Side-chain replacements in a minibinder against a Roadblock/LAMTOR2 domain protein

The surface covered by the binder on the target, a Roadblock/LAMTOR2 domain-containing protein from Dactylosporangium, comprised a helical face rich in small, nonpolar residues and an adjacent loop bearing an aspartate and two leucines. Structures and effects on binding were all computed, and none was measured.

Target sequence: MTTDTELRGELLAELHRLRRAVPELTGCLVASTDGLLIVDDAETVVVEGVAALAAACLGVSQRIADSAGHEDFQEVLISSTGGHVAMYLAGNGAVLVLLAGAEANVARLHHEARRSIAVVSRVVATAALTFSQALPEPARW

Starting minibinder, 83 residues: SEEARRFLEESRRLRRAAFRIFRDLDVDVEEAERILRLFRNFLRRIERAEFEEEDRELVRRLIRMARAYIRELKFEIERARRQ

Predicted starting complex, target first:
């Protein structure tokens, strides 16, 4: 008997853990691949807008990787003088987005994100198998 | 509930339409304005509808989503017109 509230709680707990593990993060969020925010731990950013844009960006980026013949698409990084935005596919229906300051070590971001992706992937897969209304369908993009 | 599910389904269609605008470097301003009007209509309707307690969290997320998509579409339209 896993409810939407419990699944969102598990995701939020993971975001809290991630922020403690990576102090350079200024925010993080999980969204569906169709651009609906699920949970976030960010203070000053309009996270719903980031969720929408990140989903679109990841979709196009995966198509680029496919066209290049690259297997195992992993992430997109946007680097600016003001900071970094790292975006990851998490299973077959979710995206993880990390917002970090300019001082953040990018390799460390990717390393820590891969740990969180496993958690997010499991939770999203469980939701897709038991119910679906607030989460994306696994086979649809 | 059935009402909340209809709004969720509509929101997916609207989000897909918006993705076509977000991914284009050369924004179709007329289409972006049409999609913006659809999101505004969606927002007005969902804010006036009544929902059961079990749907309130989902509805809150859909309202926040609609506001965010409106903001992003307005930004794209303004950017395209400055160029």
């Amino acid at each position: 008997m896993t409810t939407d509230t419990e699944l969102r709680g598990e995701l939020l707990a993971e975001l809290h853990r991630l922020r403690r593990a990576v102090p350079e993060l200024t925010g993080c969020l999980v969204a569906s691949t169709d651009g609906l925010l699920i949970v976030d731990d960010a203070e000053t950013v309009v996270v719903e807008g980031v969720a929408a844009l990140a989903a679109a960006c990841l979709g196009v980026s995966q198509r680029i990787a496919d066209s290049a013949g690259h297997e195992d698409f992993q992430e997109v990084l946007i680097s600016s003088t003001g900071g970094h935005v790292a975006m990851y596919l998490a299973g077959n229906g979710a995206v993880l987005v990390l917002l970090a300051g300019a001082e953040a070590n990018v390799a460390r971001l990717h390393h820590e994100a891969r740990r969180s992706i496993a958690v997010v992937s499991r939770v999203v897969a469980t939701a897709a198998l038991t119910f679906s209304q607030a989460l994306p369908e696994p086979a649809r993009w | 509930s059935e009402e909340a599910r209809r709004f969720l389904e509509e929101s997916r269609r609207l989000r897909r339409a918006a993705f076509r605008i977000f991914r284009d470097l050369d924004v179709d301003v007329e289409e972006a304005e049409r999609i913006l009007r659809l999101f505004r209509n969606f927002l007005r309707r969902i804010e006036r509808a009544e929902f059961e307690e079990e749907d309130r969290e989902l509805v809150r997320r859909l309202i926040r989503m609609a506001r965010a998509y409106i903001r992003e579409l307005k930004f794209e339209i303004e950017r395209a017109r400055r160029q």

In helix 1 of the starting binder, Arg12 and Arg15 formed salt bridges with target Asp34, while Phe19 and Phe22 lay against the helical face. Binder helix 3 spanned the site from target Arg8, across the loop, to target Leu53. Each mutant carried replacements in the binder and was compared with the reference, the best design up to that point.

The R12Y mutant was predicted to lose much of its affinity for the target. Binder Arg12 had paired with target Asp34 and hydrogen-bonded to the backbone of target Leu135, whereas the mutant could not be placed reliably. Either the lost contacts or the added aromatic ring could have been responsible, and this mutant alone did not distinguish them.

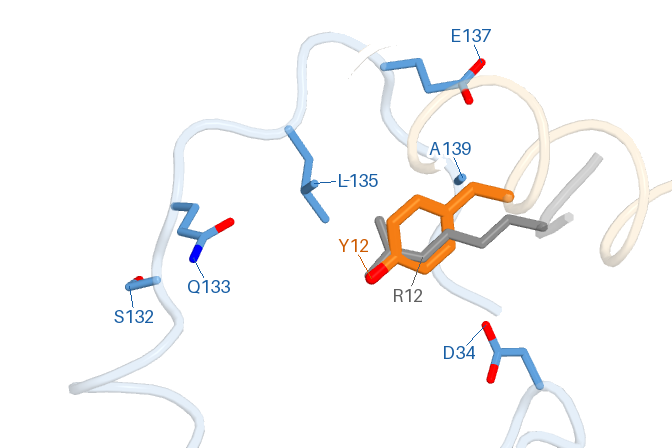
R12Y near target Asp34 and Leu135, with the old side chain in gray, the new one in orange and target residues in blue. The close-ups each come from a single predicted structure, whose polar contacts are dashed; only those that persist from model to model count as bonds in the text.

E72Y likely made a far poorer binder than the reference, according to the prediction. Glu72, in binder helix 3, had rested on target Gly49 and Leu53, and with tyrosine the binding arrangement became uncertain. Glycine lets neighboring helices approach closely, so there may have been too little room for a ring.

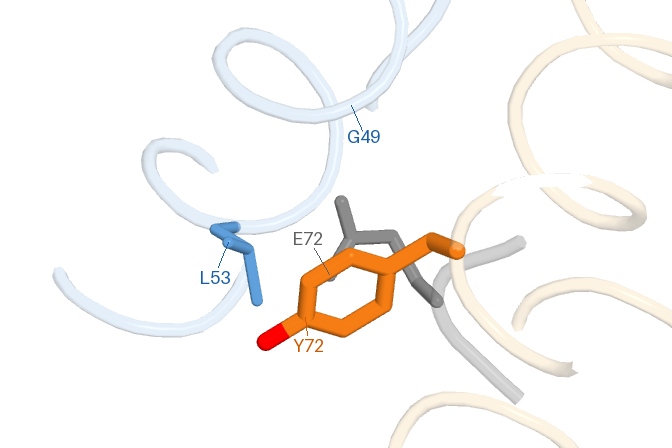
E72Y beside target Gly49 and Leu53.

In a word, the computed outcome for A68R was worse. Ala68 of binder helix 3 had packed against target Glu48, and no dependable complex emerged with arginine. Although the new charge could in principle complement the glutamate, the long side chain probably did not fit a space occupied by a methyl group.

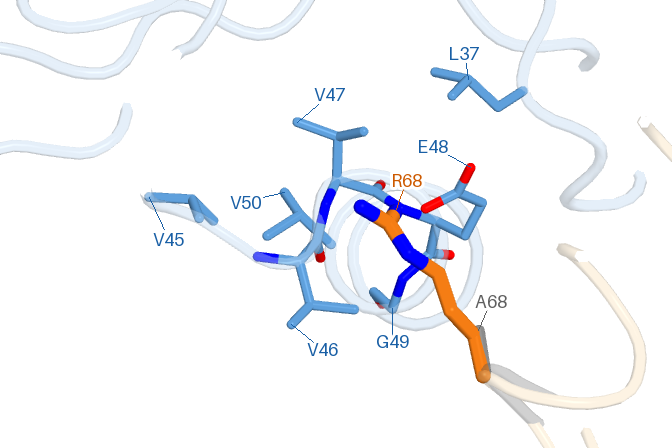
A68R laid onto the reference pose, with target Val46, Glu48 and Gly49.

The R5K mutant was expected to keep the affinity of the reference and was not adopted. Arg5 in binder helix 1 had only grazed target Gln133, and lysine made no persistent contact. An exchange that preserved charge at the edge of the interface apparently mattered little.

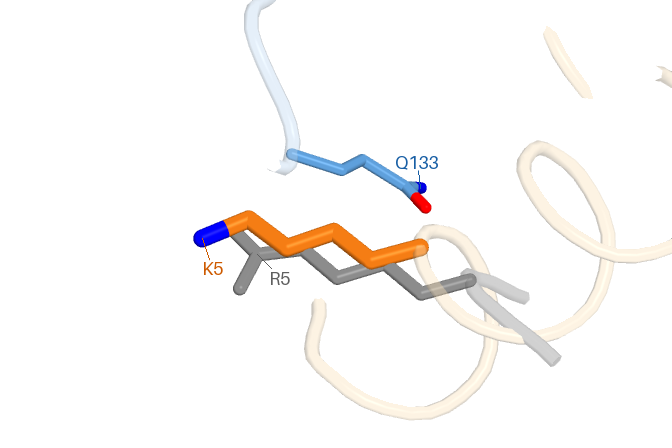
R5K near target Gln133.

With E72W, the design was modelled as a far poorer binder than the reference. The packing of binder Glu72 on target Gly49 and Leu53 gave way to a poorly defined complex. Together with the tyrosine result, this suggested that the patch could not accommodate large aromatic side chains.

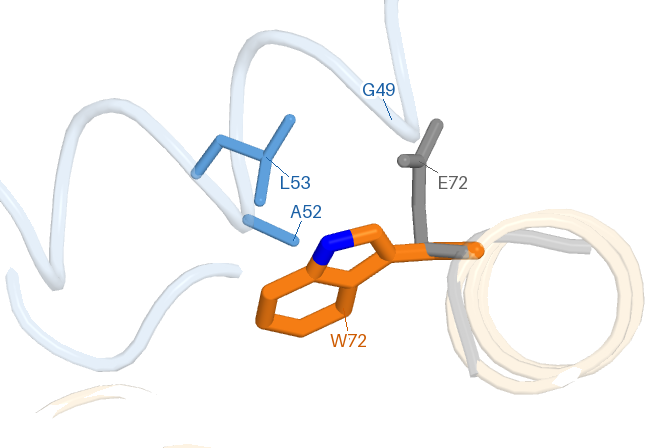
E72W laid onto the reference pose, with target Gly49, Ala52 and Leu53.

The prediction for D24S could be summed up as better, and this mutant became the reference. Position 24 lay in the binder loop after helix 1, where neither aspartate nor serine made sustained contact with the target. The contacts therefore did not explain the gain.

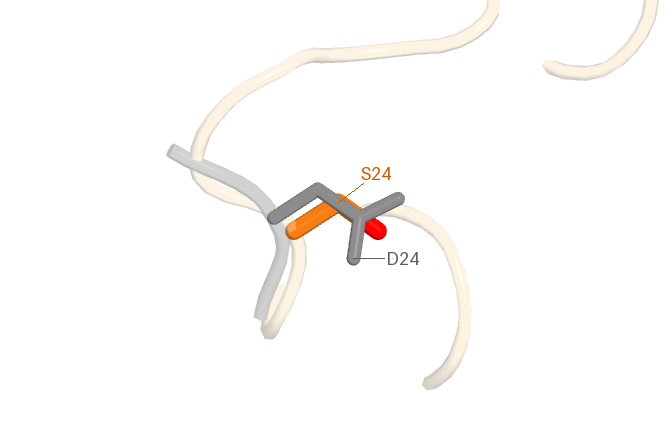
D24S, with no target residue close enough to be drawn.

The E30P mutant was predicted to retain the affinity of the reference and was not carried forward. Neither residue at this position in binder helix 2 engaged the target. A contact appeared elsewhere, between binder Arg71 and target Val46, without evident benefit.

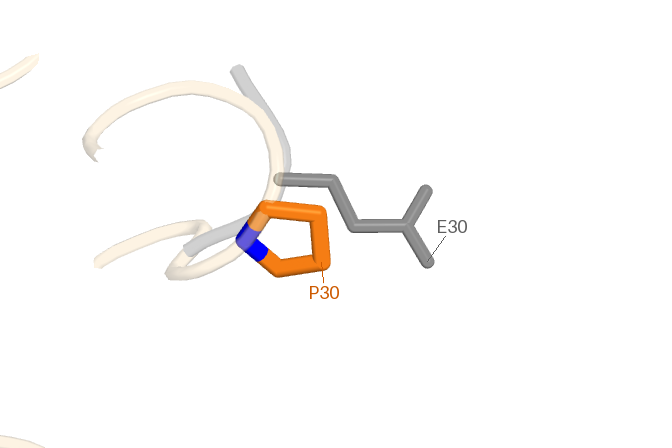
E30P, with no target residue within drawing range.

E57Y/R64A gave what was computed to be a poorer binder than the reference. In binder helix 3, Glu57 had formed a salt bridge with target Arg8, and Arg64 had packed against target Glu48. The mutant had no trustworthy bound arrangement. Losing either interaction could have contributed, but the two replacements were not separated.

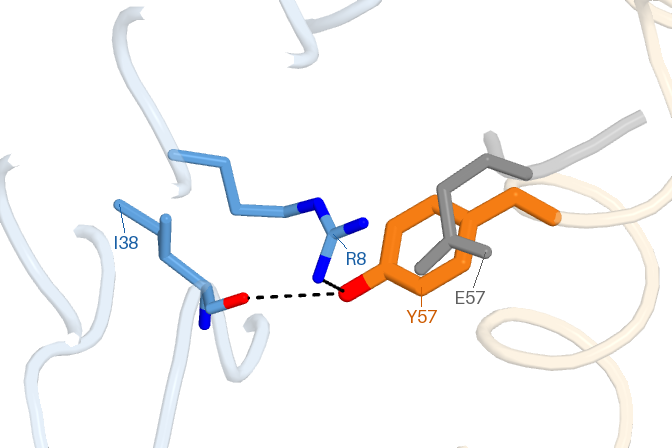
E57Y beside target Arg8 and Ile38.

In short, predicted binding for R15V/R61V was far worse. Arg15 in binder helix 1 had held target Asp34 through a salt bridge and a backbone hydrogen bond, and also touched target Gly35. Arg61 in helix 3 had hydrogen-bonded to the backbone of target Leu37, despite the nearby positive charge of target Arg8. Valine side chains can supply none of these polar bonds, which may explain why the mutant's placement was unreliable, although neither replacement could be blamed individually.

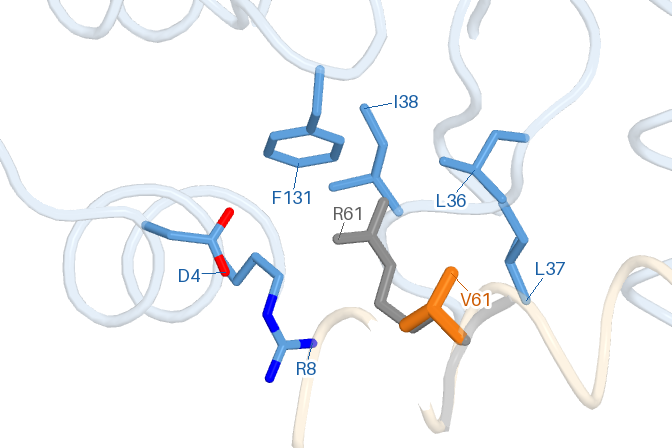
R61V laid onto the reference pose, with target Arg8, Leu36 and Leu37.

The R48A mutant was expected to match the affinity of the reference, which stayed unchanged. Arg48 in binder helix 2 had no lasting contact with the target, nor did alanine, consistent with a position that contributed little to recognition.

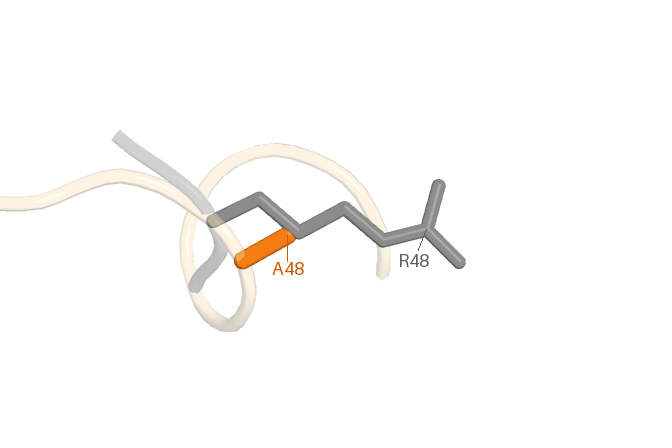
R48A, with no target residue near enough to be shown.

L8Q likely produced a poorer binder than the reference, as modelled. Leu8 in binder helix 1 had brushed target Leu36, while glutamine kept no regular contact, and the packing of binder Glu57 on target Arg8 was also lost. Position 8 may have needed more nonpolar surface than glutamine offered.

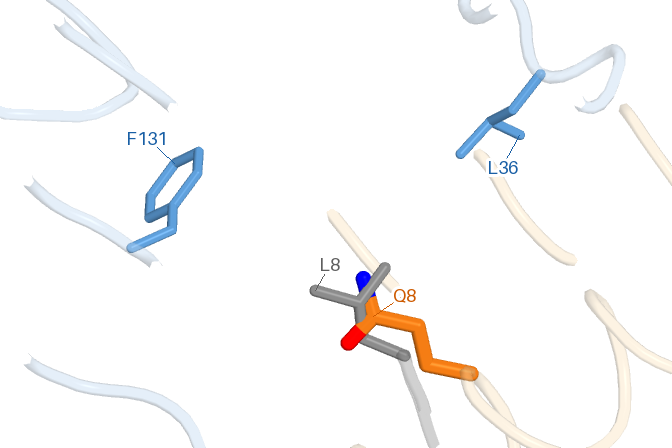
L8Q near target Leu36 and Phe131.

Put briefly, F19L was far better in predicted binding, and it joined D24S in the reference. Leu19 in binder helix 1 touched the same target residues as phenylalanine had, namely Asp34, Ala55 and Ala56, and binder Arg23 now reached target Ala56. The smaller aliphatic side chain plausibly fitted this alanine surface more closely and let the end of the helix settle against it.

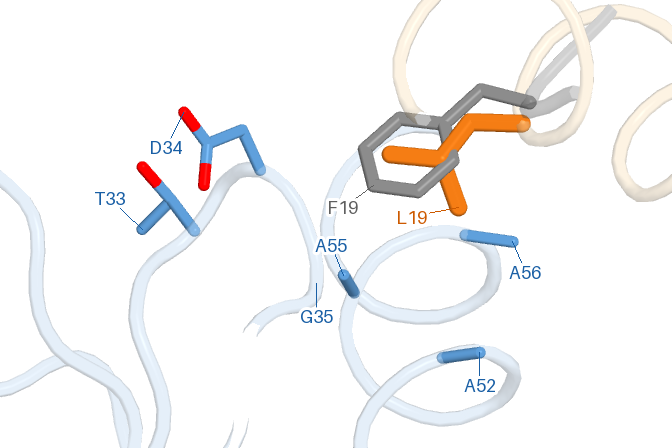
F19L among target Asp34, Ala55 and Ala56.

The L8Y/R23E mutant was predicted to gain affinity, and both helix 1 replacements were carried forward. Where binder Leu8 had lightly touched target Leu36, Tyr8 lay against target Trp141 and hydrogen-bonded to its backbone. Binder Glu23 preserved the arginine's packing on target Ala56 and Val60 while removing a positive charge close to target Arg63. Added contact, relief of repulsion or both could have accounted for the gain.

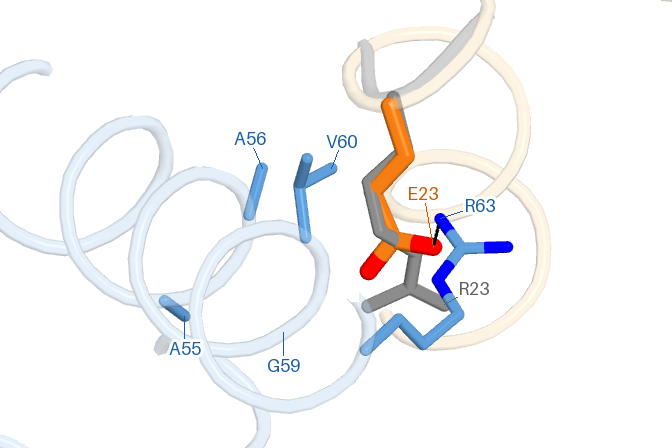
R23E beside target Ala56, Val60 and Arg63.

E72L/F75E was computed to be a better binder than the reference and took its place. In binder helix 3, Glu72 had been touching only target Leu53, whereas Leu72 covered target Gly49 as well. Position 75 stayed off the target with either residue. Elsewhere, binder Tyr8 gained packing on target Leu36, as did binder Glu57 and Arg61 on target Arg8. Leucine may have suited the nonpolar patch without the bulk of tyrosine or tryptophan, but its effect was not isolated from that of F75E.

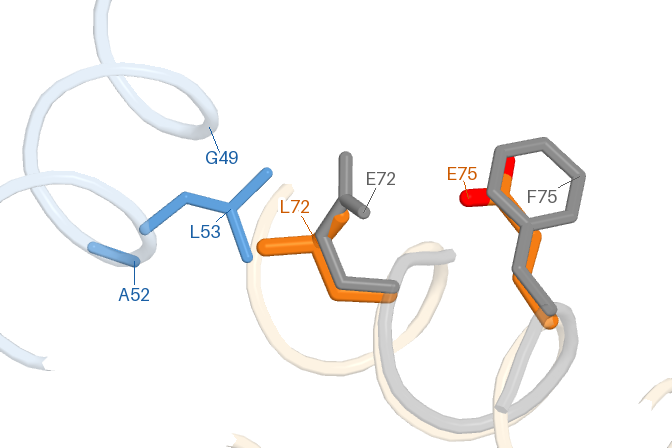
E72L/F75E with target Gly49, Ala52 and Leu53.

In a word, the predicted effect of E23Q was neutral, and glutamate was retained. Binder Glu23 had formed a salt bridge with target Arg63 in this reference. Glutamine instead hydrogen-bonded to that arginine and to the backbone of target Ala56, while still resting on target Ala56 and Val60. These bonds may have compensated for the lost charge pair.

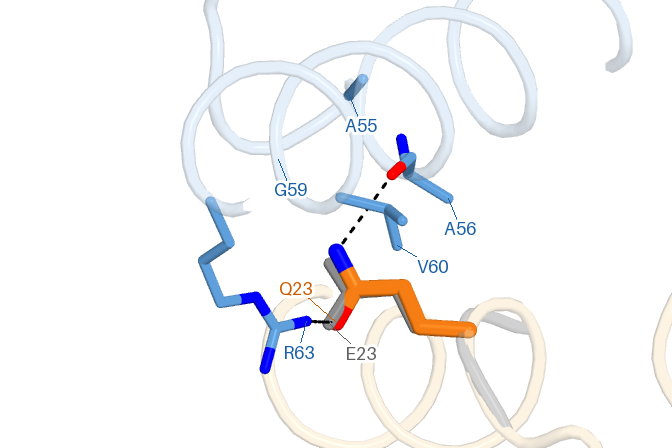
E23Q beside target Ala56, Val60 and Arg63.

The R12V mutant was expected to keep the affinity of the reference and was not taken further. The salt bridge from binder Arg12 to target Asp34 gave way to a marginal contact, and binder Tyr8 and Leu62 lost their packing on target Leu36. The bridge thus appeared dispensable in this design. The large predicted loss with R12Y may instead have reflected the aromatic ring, although that mutant was made from an earlier reference.

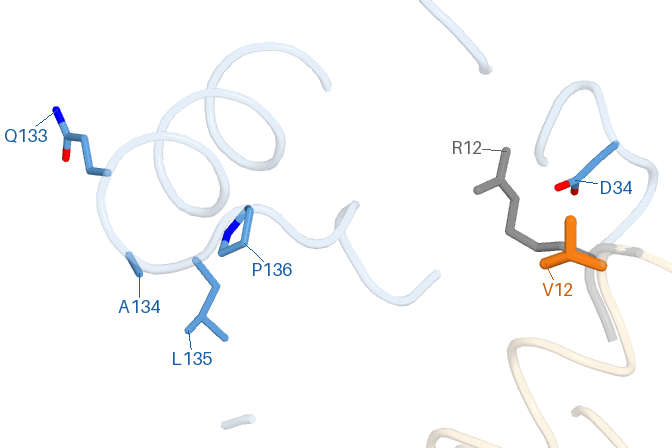
R12V near target Asp34 and Leu135.

R64L left the binder likely on par with the reference in computed affinity, and arginine was kept. Both side chains packed against target Glu48 from binder helix 3, suggesting that the positive charge was unnecessary. The earlier loss with E57Y/R64A might therefore have arisen at position 57 or from the shortness of alanine.

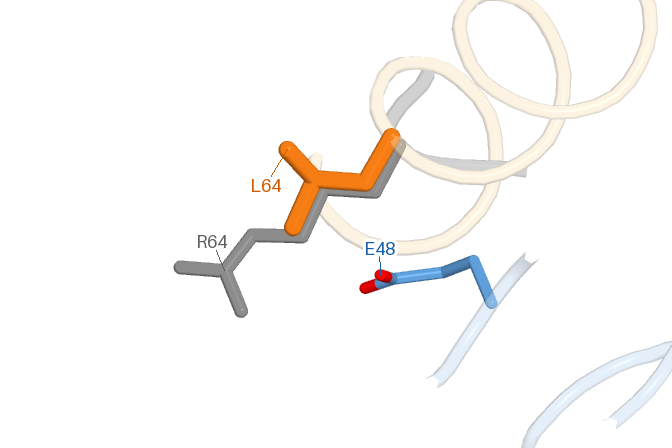
R64L beside target Glu48.

The best design overall was the reference established by E72L/F75E, which carried L8Y/F19L/R23E/D24S/E72L/F75E relative to the start. It was predicted to bind far better than the starting design, and its interface was modelled with confidence.

Final sequence: SEEARRFYEESRRLRRAALRIFESLDVDVEEAERILRLFRNFLRRIERAEFEEEDRELVRRLIRMARAYIRLLKEEIERARRQ

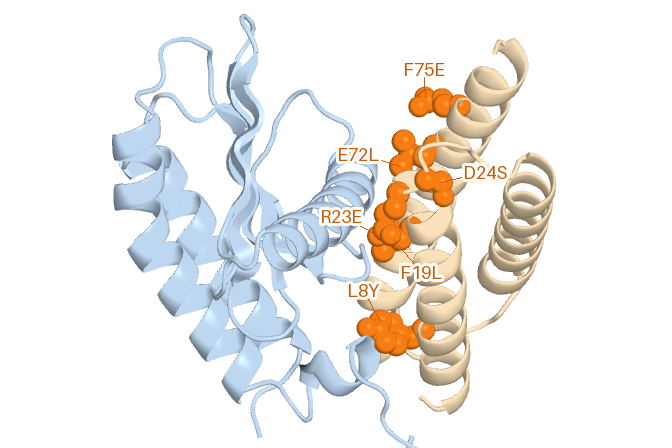
The whole final complex, with the target in pale blue, the binder in pale orange and the side chains that differ from the start as orange spheres.

Overall, the predictions favored medium-sized aliphatic side chains against the target's helical face. Binder Leu19 on target Ala55 and Ala56 gave the clearest gain from a single replacement, while Leu72 on target Gly49 and Leu53 was favored as part of a pair. At the edges, the favored designs had glutamate or glutamine at binder position 23, facing target Arg63, and tyrosine at position 8, near target Leu36, although their separate contributions were unresolved. Serine was preferred to aspartate at binder position 24 for reasons the contacts did not reveal.

The favored designs also kept binder Arg15 and Arg61 bonded to the target loop and Glu57 paired with target Arg8, each tested only in a double mutant. Binder Phe22, Leu62, Met65 and Tyr69 contributed packing but were never varied, whereas position 12 tolerated valine and position 64 leucine. The predictions argued against large aromatic residues at binder position 72, tyrosine at 12, glutamine at 8, arginine in place of the small Ala68, and the paired replacements R15V/R61V and E57Y/R64A.